The target is the PTS system IIA component from Lactobacillales.

Target sequence: MDGLELTAFNIISTVGTAKSKVMESMDYARKGKFKEAEQLINEANESLRAGEKEHFTVITQEAKEKNVELTLLFMHAEDQLMTTVVLRDVANELLEMNKNFYELKNLVEELAGK

Starting antibody Fv, with each chain numbered sequentially: VH: EVQLQESGPSLVKPSQTLSLTCSVTGDSITSNRWSWIRKFPGNKLEYMGYINYDGDTFYHPSLKSRISITRDTSKNQYYLQLNSVTTEDTATYYCARFIFDYWGQGTSVTVSS VL: DIVLTQSPATLSVTPGDSVSLSCRASQSIEFQLHWYQQKSHESPRLLIKYAFRRNSGIPSRFSGSGSGTDFTLSINSVETEDFGMYFCQQRKSRPKTFGGGTKLEIK

Here is the predicted structure of the unmutated complex.
């Protein structure tokens, strides 16, 4: 189906952008660049909302017509959306853990008399 | 709750020694690092030095010849001595804990004849 | 000694504005920077530890960022109680030096 396939590709593309930003945010967080990491997570949330809008449009339209065909491409779009949401939540937790690590490291360095 | 309180004279004559006391409650002076900071007229802050939990001290290089920080662990107090003061030592003096999470309320010292 | 340069010297704003205060170090201090607030006739209050960590009891509208030589204190939606002096302090090298301060005042 052209419309469903286009929508699935749009979801995958939008979610892929979000996933890339989430992965980059974890790299920044590990390096202590916390503001940059937070900004990337915020941008990923915006992309995820865009993908969720595309998904909701398909669900609403196909529920009305009761002719939903479950395709592998659409299932893939769904699994990318859900897994990226989980990855974003994990990235938020890792951000806090990296902040805790840096705080402890800085305290230890100061105590060591440097 | 940790509390610090400075005490000492508010007026000291030039060439005399300024002596201040910081009284600490809610923490032990042997379990932390304790500092003296001063604020000059015009809002300039200067870190003066510290006494460590083990008794080691550090002094700002510009003050090293005139400053002494000591403690009395039985009274849970630590002290600032600043020798040979001039009018340029007029400031509000603060005591503070290690990462400066707790400060005393400050004591104003004027050096004047 | 490590010199800290704070800018601007004075920042006039209306309550509700969001502002950023700058502190620049003369050499890298990694994350070893604290931010303090001092209101008239009060002692300094620790706001931010180690560039990014809010001290206990500090409202979430305060945040810190930066590392190395360039640091920012951000206040999202300034409240009337926030007016006063703001100081940065480096803790990387002795002597632990302070910046010259930024005065946050009502427009």
């Amino acid at each position: 189906m052209d419309g469903l396939e286009l929508t699935a590709f749009n979801i995958i593309s939008t979610v892929g952008t979000a996933k890339s930003k989430v992965m980059e945010s974890m790299d920044y967080a590990r390096k202590g660049k916390f503001k940059e990491a937070e900004q990337l997570i915020n941008e990923a949330n915006e992309s995820l909302r865009a993908g969720e809008k595309e998904h909701f449009t398909v669900i609403t339209q196909e529920a009305k017509e009761k002719n939903v065909e479950l395709t592998l491409l659409f299932m893939h779009a769904e699994d990318q959306l859900m897994t990226t949401v989980v990855l974003r939540d994990v990235a938020n937790e890792l951000l806090e853990m990296n902040k805790n690590f840096y705080e402890l490291k800085n305290l230890v360095e100061e105590l060591a008399g440097k | 709750e940790v509390q610090l309180q400075e005490s000492g004279p508010s007026l000291v004559k030039p060439s005399q020694t300024l002596s201040l006391t910081c009284s600490v409650t809610g923490d032990s002076i042997t379990s932390n690092r304790w500092s003296w900071i001063r604020k000059f007229p015009g809002n300039k802050l200067e870190y003066m030095g510290y006494i460590n939990y083990d008794g080691d001290t550090f002094y700002h290089p510009s003050l090293k010849s005139r400053i002494s920080i000591t403690r009395d662990t039985s009274k849970n107090q630590y002290y600032l001595q600043l020798n040979s003061v001039t009018t340029e030592d007029t400031a509000t003096y603060y005591c503070a804990r290690f990462i400066f999470d707790y400060w005393g309320q400050g004591t104003s010292v004027t050096v004047s004849s | 000694d490590i010199v800290l340069t704070q800018s601007p010297a004075t920042l006039s704003v209306t309550p509700g504005d969001s502002v950023s205060l700058s502190c620049r170090a003369s050499q890298s201090i990694e994350f070893q920077l604290h931010w303090y607030q001092q209101k008239s006739h009060e002692s300094p209050r620790l706001l931010i530890k180690y560039a990014f960590r809010r001290n206990s009891g500090i409202p979430s509208r305060f945040s810190g960022s930066g590392s190395g030589t360039d640091f920012t204190l951000s206040i999202n939606s300034v409240e009337t109680e926030d007016f006063g002096m703001y100081f940065c302090q480096q803790r990387k090298s002795r002597p632990k030096t302070f910046g010259g301060g930024t005065k946050l005042e009502i427009k």

All structures are modelled, and the effects on binding are estimates that no experiment has tested.

The first mutant combines L:Y50P and L:S93T (L: marks the antibody's light chain, H: its heavy chain, and target residues have no prefix). In CDR-L2, L:Y50 lies against N106 and L107 and hydrogen-bonds to E110, while L:S93 in CDR-L3 makes no lasting contact. The pair is predicted to be strongly deleterious. No reliable binding mode emerges, plausibly because proline lacks both the aromatic ring and the hydroxyl.

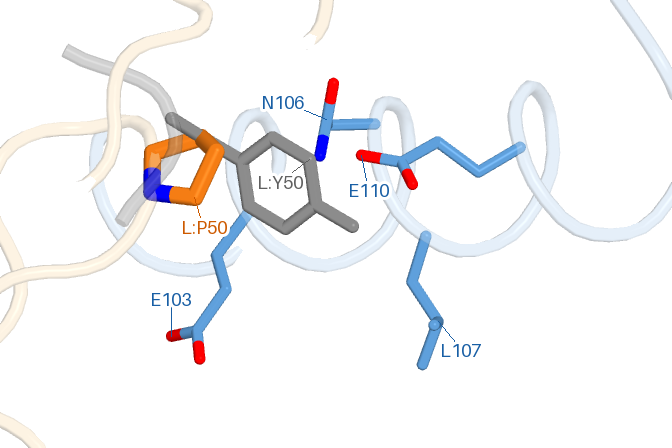
L:Y50P near E103, N106, L107 and E110, with the old side chain in gray, the new one in orange and target residues in blue. These views use one predicted model apiece and draw its polar contacts as dashes; the text goes by what most predictions agree on, which may be fewer bonds.

L:F31H and L:P95A are next applied to the starting design. L:F31 in CDR-L1 rests on G32 and Y102, and L:P95 has no steady partner. These swaps are predicted to improve binding, and the mutant becomes the working design. L:H31 keeps the old contacts and hydrogen-bonds to the G32 backbone, although L:Y50 loses touch with L107. A ring that also donates a hydrogen bond may suit this target loop, but an indirect effect of L:A95 cannot be excluded.

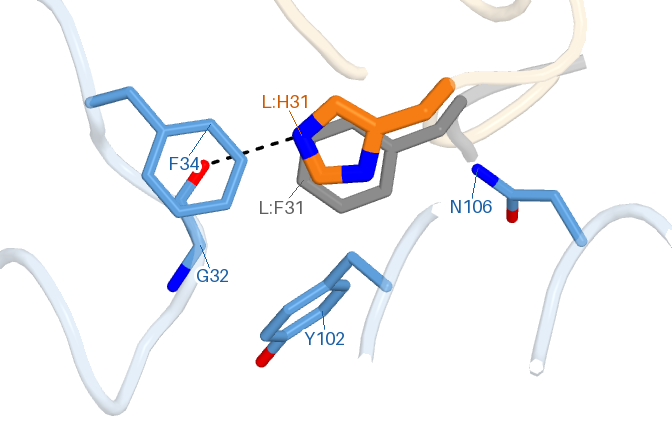
L:F31H beside G32, F34, Y102 and N106.

L:F52R replaces a CDR-L2 ring nestled among F34, K99, Y102 and E103, while L:R91K alters a CDR-L3 salt bridge to E110. The modelled interaction gets much weaker. The antibody cannot be placed with confidence. Arginine may fit poorly between aromatic residues and beside K99, and lysine may not reproduce the geometry of the bridge.

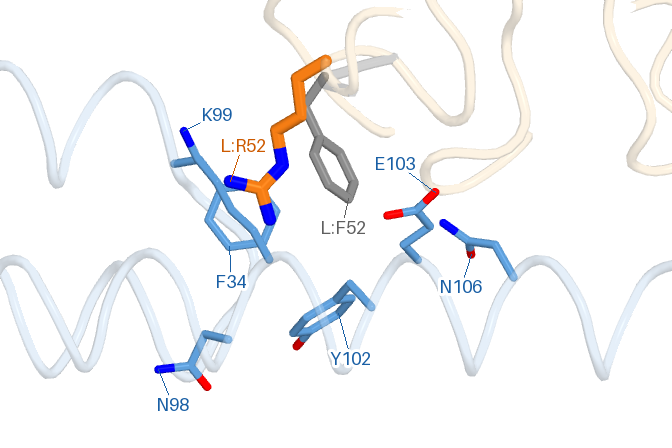
L:F52R overlaid on the earlier pose, with F34, N98, K99, Y102, E103 and N106.

H:R33A shortens a CDR-H1 residue that grazes E110 and L111, and L:R94D reverses the charge of one lying along K114. This mutant comes out far behind in the prediction. Neither new residue engages the target, and H:F98 loses L107 and L111, though L:Y50 regains L107. Shorter side chains probably leave the target's C-terminal end poorly covered, even with a charge that should attract K114.

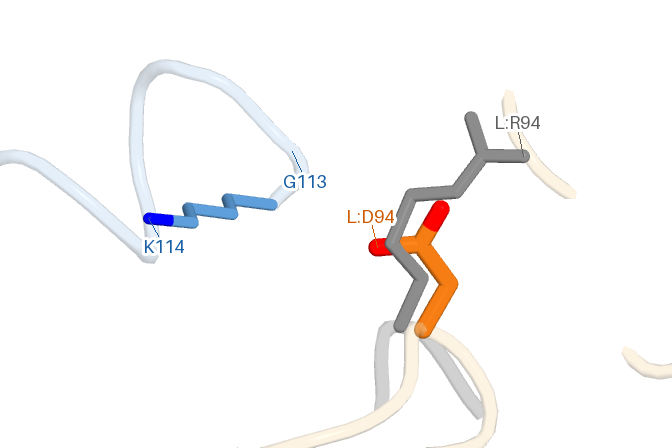
L:R94D near G113 and K114.

L:Y50R and L:R91Q change the hydrogen bond and the salt bridge that these positions make to E110; the tyrosine also touches N106. Together they are predicted to destabilize the complex severely. No dependable pose is found. Moving the positive charge to position 50 apparently cannot make up for the original arrangement of ring and arginine.

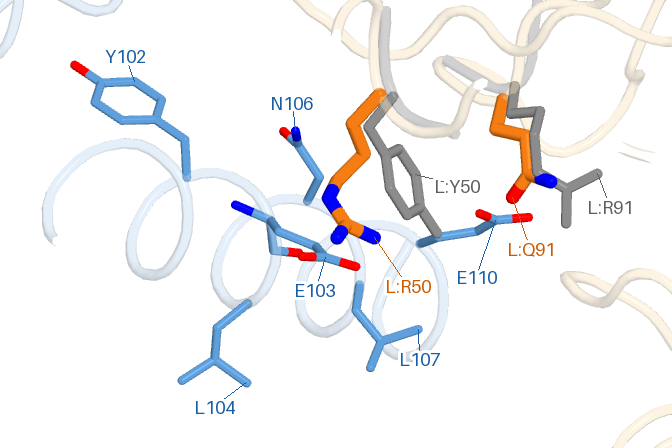
L:Y50R and L:R91Q overlaid on the earlier pose, with Y102, E103, L104, N106, L107 and E110.

With L:F52M and L:R91N, the ring beside F34 and Y102 becomes a flexible hydrophobic chain, and the arginine paired with E110 becomes a short amide. Binding is predicted to be greatly impaired. The pose is uncertain, so the cause could be the lost aromatic surface, the lost charge or both.

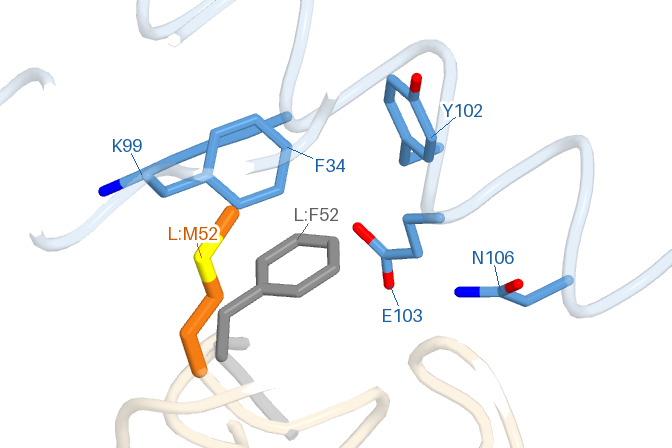
L:F52M overlaid on the earlier pose, with F34, K99, Y102, E103 and N106.

H:I99W enlarges a CDR-H3 residue that only brushes L107, and L:Q32N shortens one that touches N106 and hydrogen-bonds to its backbone. The combination is predicted to be deleterious. H:W99 reaches L107 and L111, but H:F98 loses both, suggesting that the rings compete for one patch. L:N32 still touches N106 but seems too short for the hydrogen bond. L:K49 loses its salt bridge to E103, while L:E30 gains one to K105.

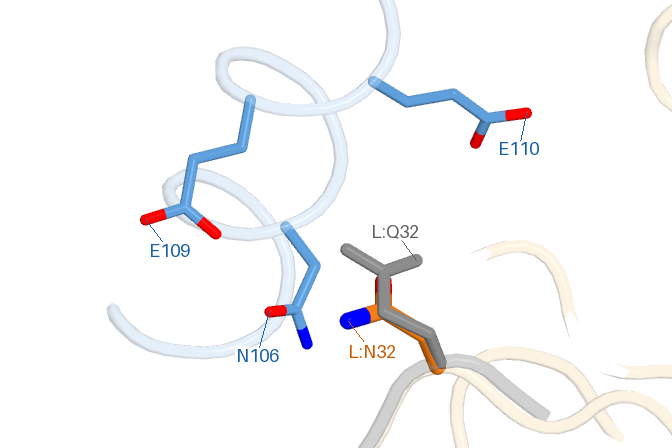
L:Q32N beside N106, E109 and E110.

The same glutamine, bonded to the N106 backbone, is lengthened in L:Q32K, alongside H:R33W at the edge of E110 and L111. The modelled interaction gets stronger, and both swaps enter the working design. L:K32 hydrogen-bonds to N106 and forms a salt bridge with E109, despite the nearby positive charge of K105. H:W33 settles against L111, while H:F98 loses L107. The added charge pair and the hydrophobic cover could each contribute.

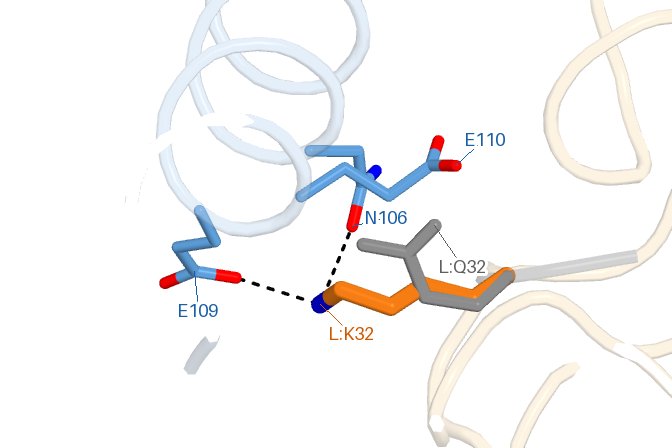
L:Q32K beside N106, E109 and E110.

L:E30N removes a negative charge close to E109, and L:F52L replaces the ring contacting F34, K99, Y102 and E103. The prediction puts this mutant well behind the working design. L:N30 finds no partner, L:L52 retains only F34, L:H31 lets go of G32, and L:R53 approaches the like-charged K99. Leucine probably fills the site too poorly for any relief of repulsion to compensate.

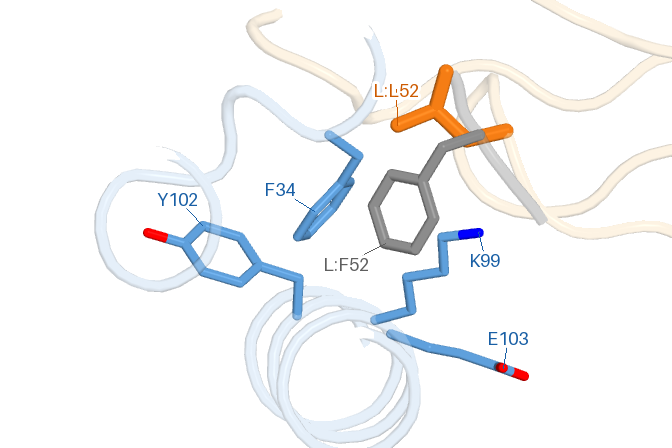
L:F52L with F34, K99, Y102 and E103.

L:E30Y places a ring at the acidic position near E109, while L:K96E reverses a CDR-L3 charge that now pairs with E110. The swaps are predicted to be highly deleterious. Modelling yields no trustworthy arrangement. Repulsion between L:E96 and E110 is a likely cause, although the tyrosine's effect is not isolated.

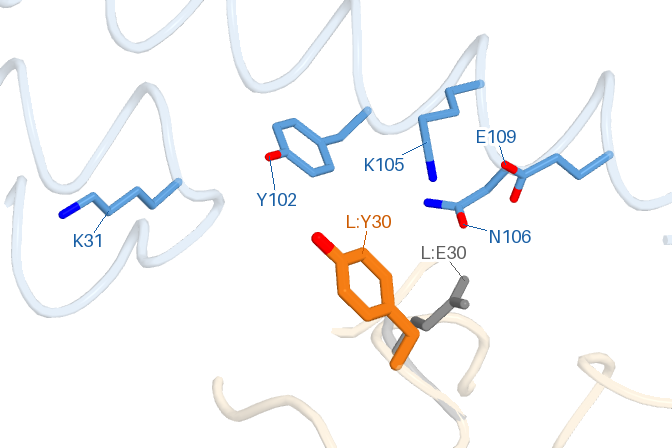
L:E30Y overlaid on the earlier pose, with K31, Y102, K105, N106 and E109.

H:Y50H changes a CDR-H2 residue with no steady target contact, and H:I99P changes the isoleucine that skims L107. They are predicted to stabilize the complex and are carried forward. H:H50 hydrogen-bonds to the K114 backbone, H:D54 gains a salt bridge to K114, and H:W33 now lies against E110 and K114. H:P99 makes no lasting contact, and L:K32 keeps its E109 bridge with less close packing. The smaller histidine may let the target's terminus settle in, and proline may help by shaping CDR-H3.

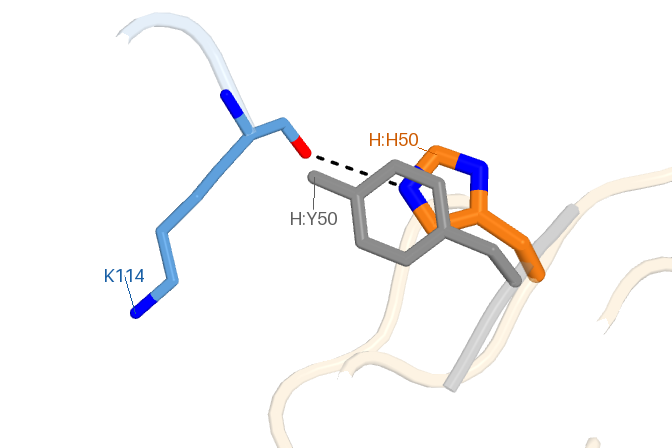
H:Y50H beside K114.

L:Y50P returns, now with L:R53N. The tyrosine contacts N106, L107 and E110, while L:R53 in CDR-L2 bridges to E96 and E103 and hydrogen-bonds to N100. The pair is predicted to impair binding sharply. L:P50 touches only E103, and L:N53 meets K99 and N100 without salt bridges. The hydrogen bonds from L:H31 to G32 and H:H50 to K114 also disappear, suggesting that CDR-L2 helps position the whole antibody.

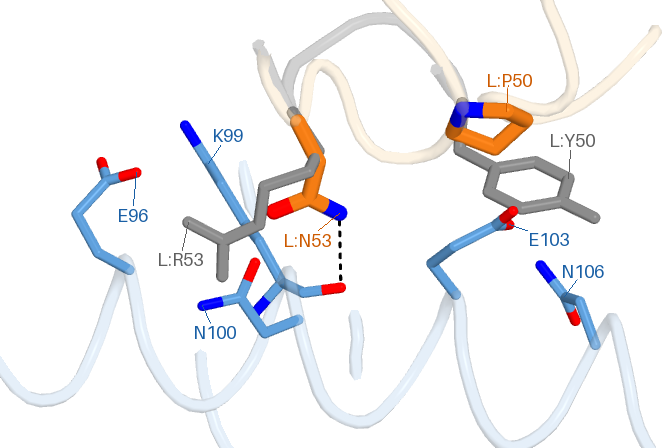
L:R53N and L:Y50P with E96, K99, N100, E103 and N106, the old binder overlaid on the new pose.

L:K32T and L:R53M each remove a positive charge, the first from beside N106 and E109, the second from among E96, N100 and E103. A large destabilization is predicted. L:T32 has no steady contact, L:M53 merely rests against K99 and E103, and L:H31 trades its G32 hydrogen bond for one to Y102. Neutral side chains seem poor partners for this glutamate-rich helix face.

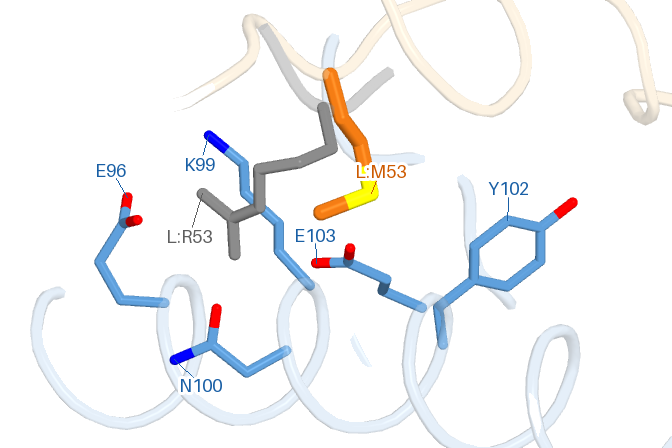
L:R53M with E96, K99, N100, Y102 and E103.

H:D54S removes a salt bridge to K114, and H:F98A removes the CDR-H3 ring that at this stage covers L107, E110 and L111. The modelled interaction weakens greatly. No binding mode is well defined, which may reflect uncovered leucines, a looser hold on K114 or both.

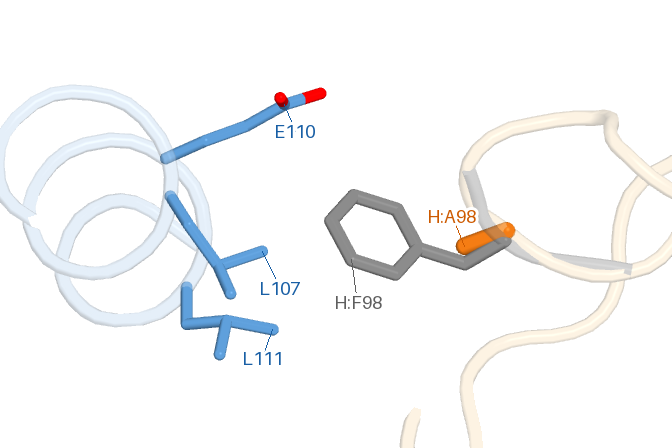
H:F98A overlaid on the earlier pose, with L107, E110 and L111.

H:D54E lengthens the aspartate paired with K114, while H:F58Y adds a hydroxyl to a ring in marginal contact with that lysine. These conservative swaps are predicted to be strongly deleterious. Neither new residue holds the target, H:W33 loses E110, and L:K32 loses its N106 hydrogen bond. The fit around K114 may depend on side-chain length as well as charge, though the contacts do not fully explain so large an effect.

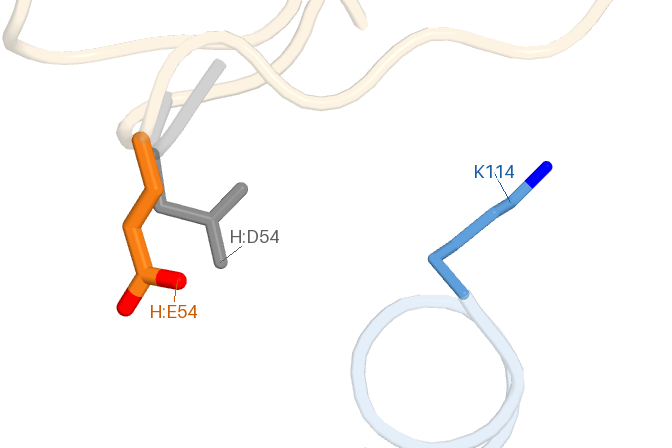
H:D54E near K114.

L:Y50H and L:R91H substitute histidine for the tyrosine spanning N106, L107 and E110 and for the arginine bridged to E110. The mutant comes out behind in the prediction. L:H50 touches E103 and hydrogen-bonds to N106 but misses L107 and E110, while L:H91 keeps a hydrogen bond to E110. L:E30 also pairs with K105. Histidine appears to preserve part of each role, with less reach and little charge.

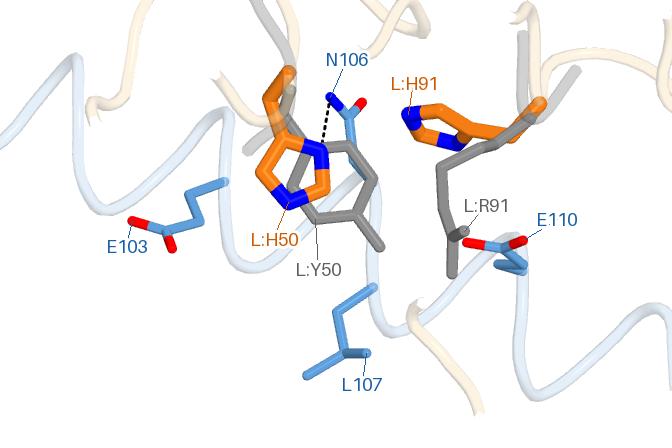
L:Y50H and L:R91H with E103, N106, L107 and E110.

L:E30P accompanies L:F52L, again changing the glutamate near E109 and the ring among F34, K99, Y102 and E103. Predicted binding is heavily impaired. L:P30 makes no lasting contact, L:L52 keeps only F34, and L:H31 loses G32 and Y102. The same pattern with either asparagine or proline at position 30 points toward the leucine, although it is never tried alone.

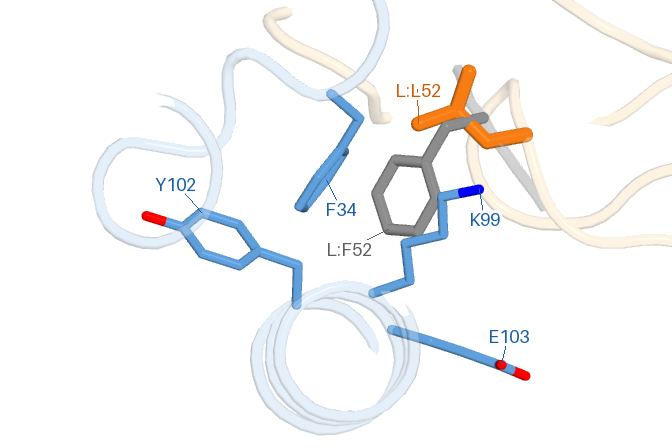
L:F52L with F34, K99, Y102 and E103.

The best design carries H:R33W, H:Y50H, H:I99P, L:F31H, L:Q32K and L:P95A. It comes out far ahead of the starting antibody in the prediction, with a confidently modelled interface.

Final sequence: VH: EVQLQESGPSLVKPSQTLSLTCSVTGDSITSNWWSWIRKFPGNKLEYMGHINYDGDTFYHPSLKSRISITRDTSKNQYYLQLNSVTTEDTATYYCARFPFDYWGQGTSVTVSS VL: DIVLTQSPATLSVTPGDSVSLSCRASQSIEHKLHWYQQKSHESPRLLIKYAFRRNSGIPSRFSGSGSGTDFTLSINSVETEDFGMYFCQQRKSRAKTFGGGTKLEIK

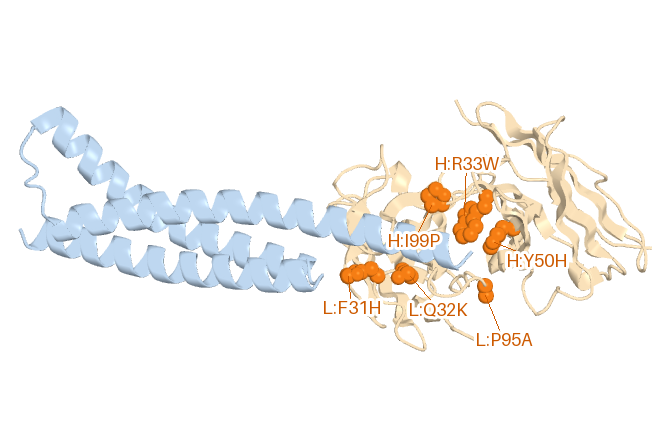
The final complex, with the target in pale blue, the binder in pale orange and side chains that differ from the start as orange spheres.

For this target, the predictions favor long, positively charged side chains facing the helix glutamates: L:R53 at E96 and E103, L:K49 at E103, L:K32 at E109, and L:R91 and L:K96 at E110. They favor aromatic rings between these charge pairs, with L:F52 beside F34 and Y102, L:Y50 across N106 and L107 with its hydroxyl at E110, and H:F98 over L107 and L111. At the edges, histidines bond to the backbone, L:H31 at G32 and H:H50 at K114. That terminal lysine is further enclosed by H:W33, L:R94 and the short acidic side chains of H:D54 and H:D56.

The predictions argue against replacing L:Y50 or L:F52, neutralizing or shortening the basic residues, placing an acid opposite E110, crowding H:F98 with another large ring, or disturbing the fit around K114. L:E30 remains near the like-charged E109, yet no mutant that replaces it is predicted to be beneficial. Because every swap is made as part of a pair, these preferences for individual positions remain inferences.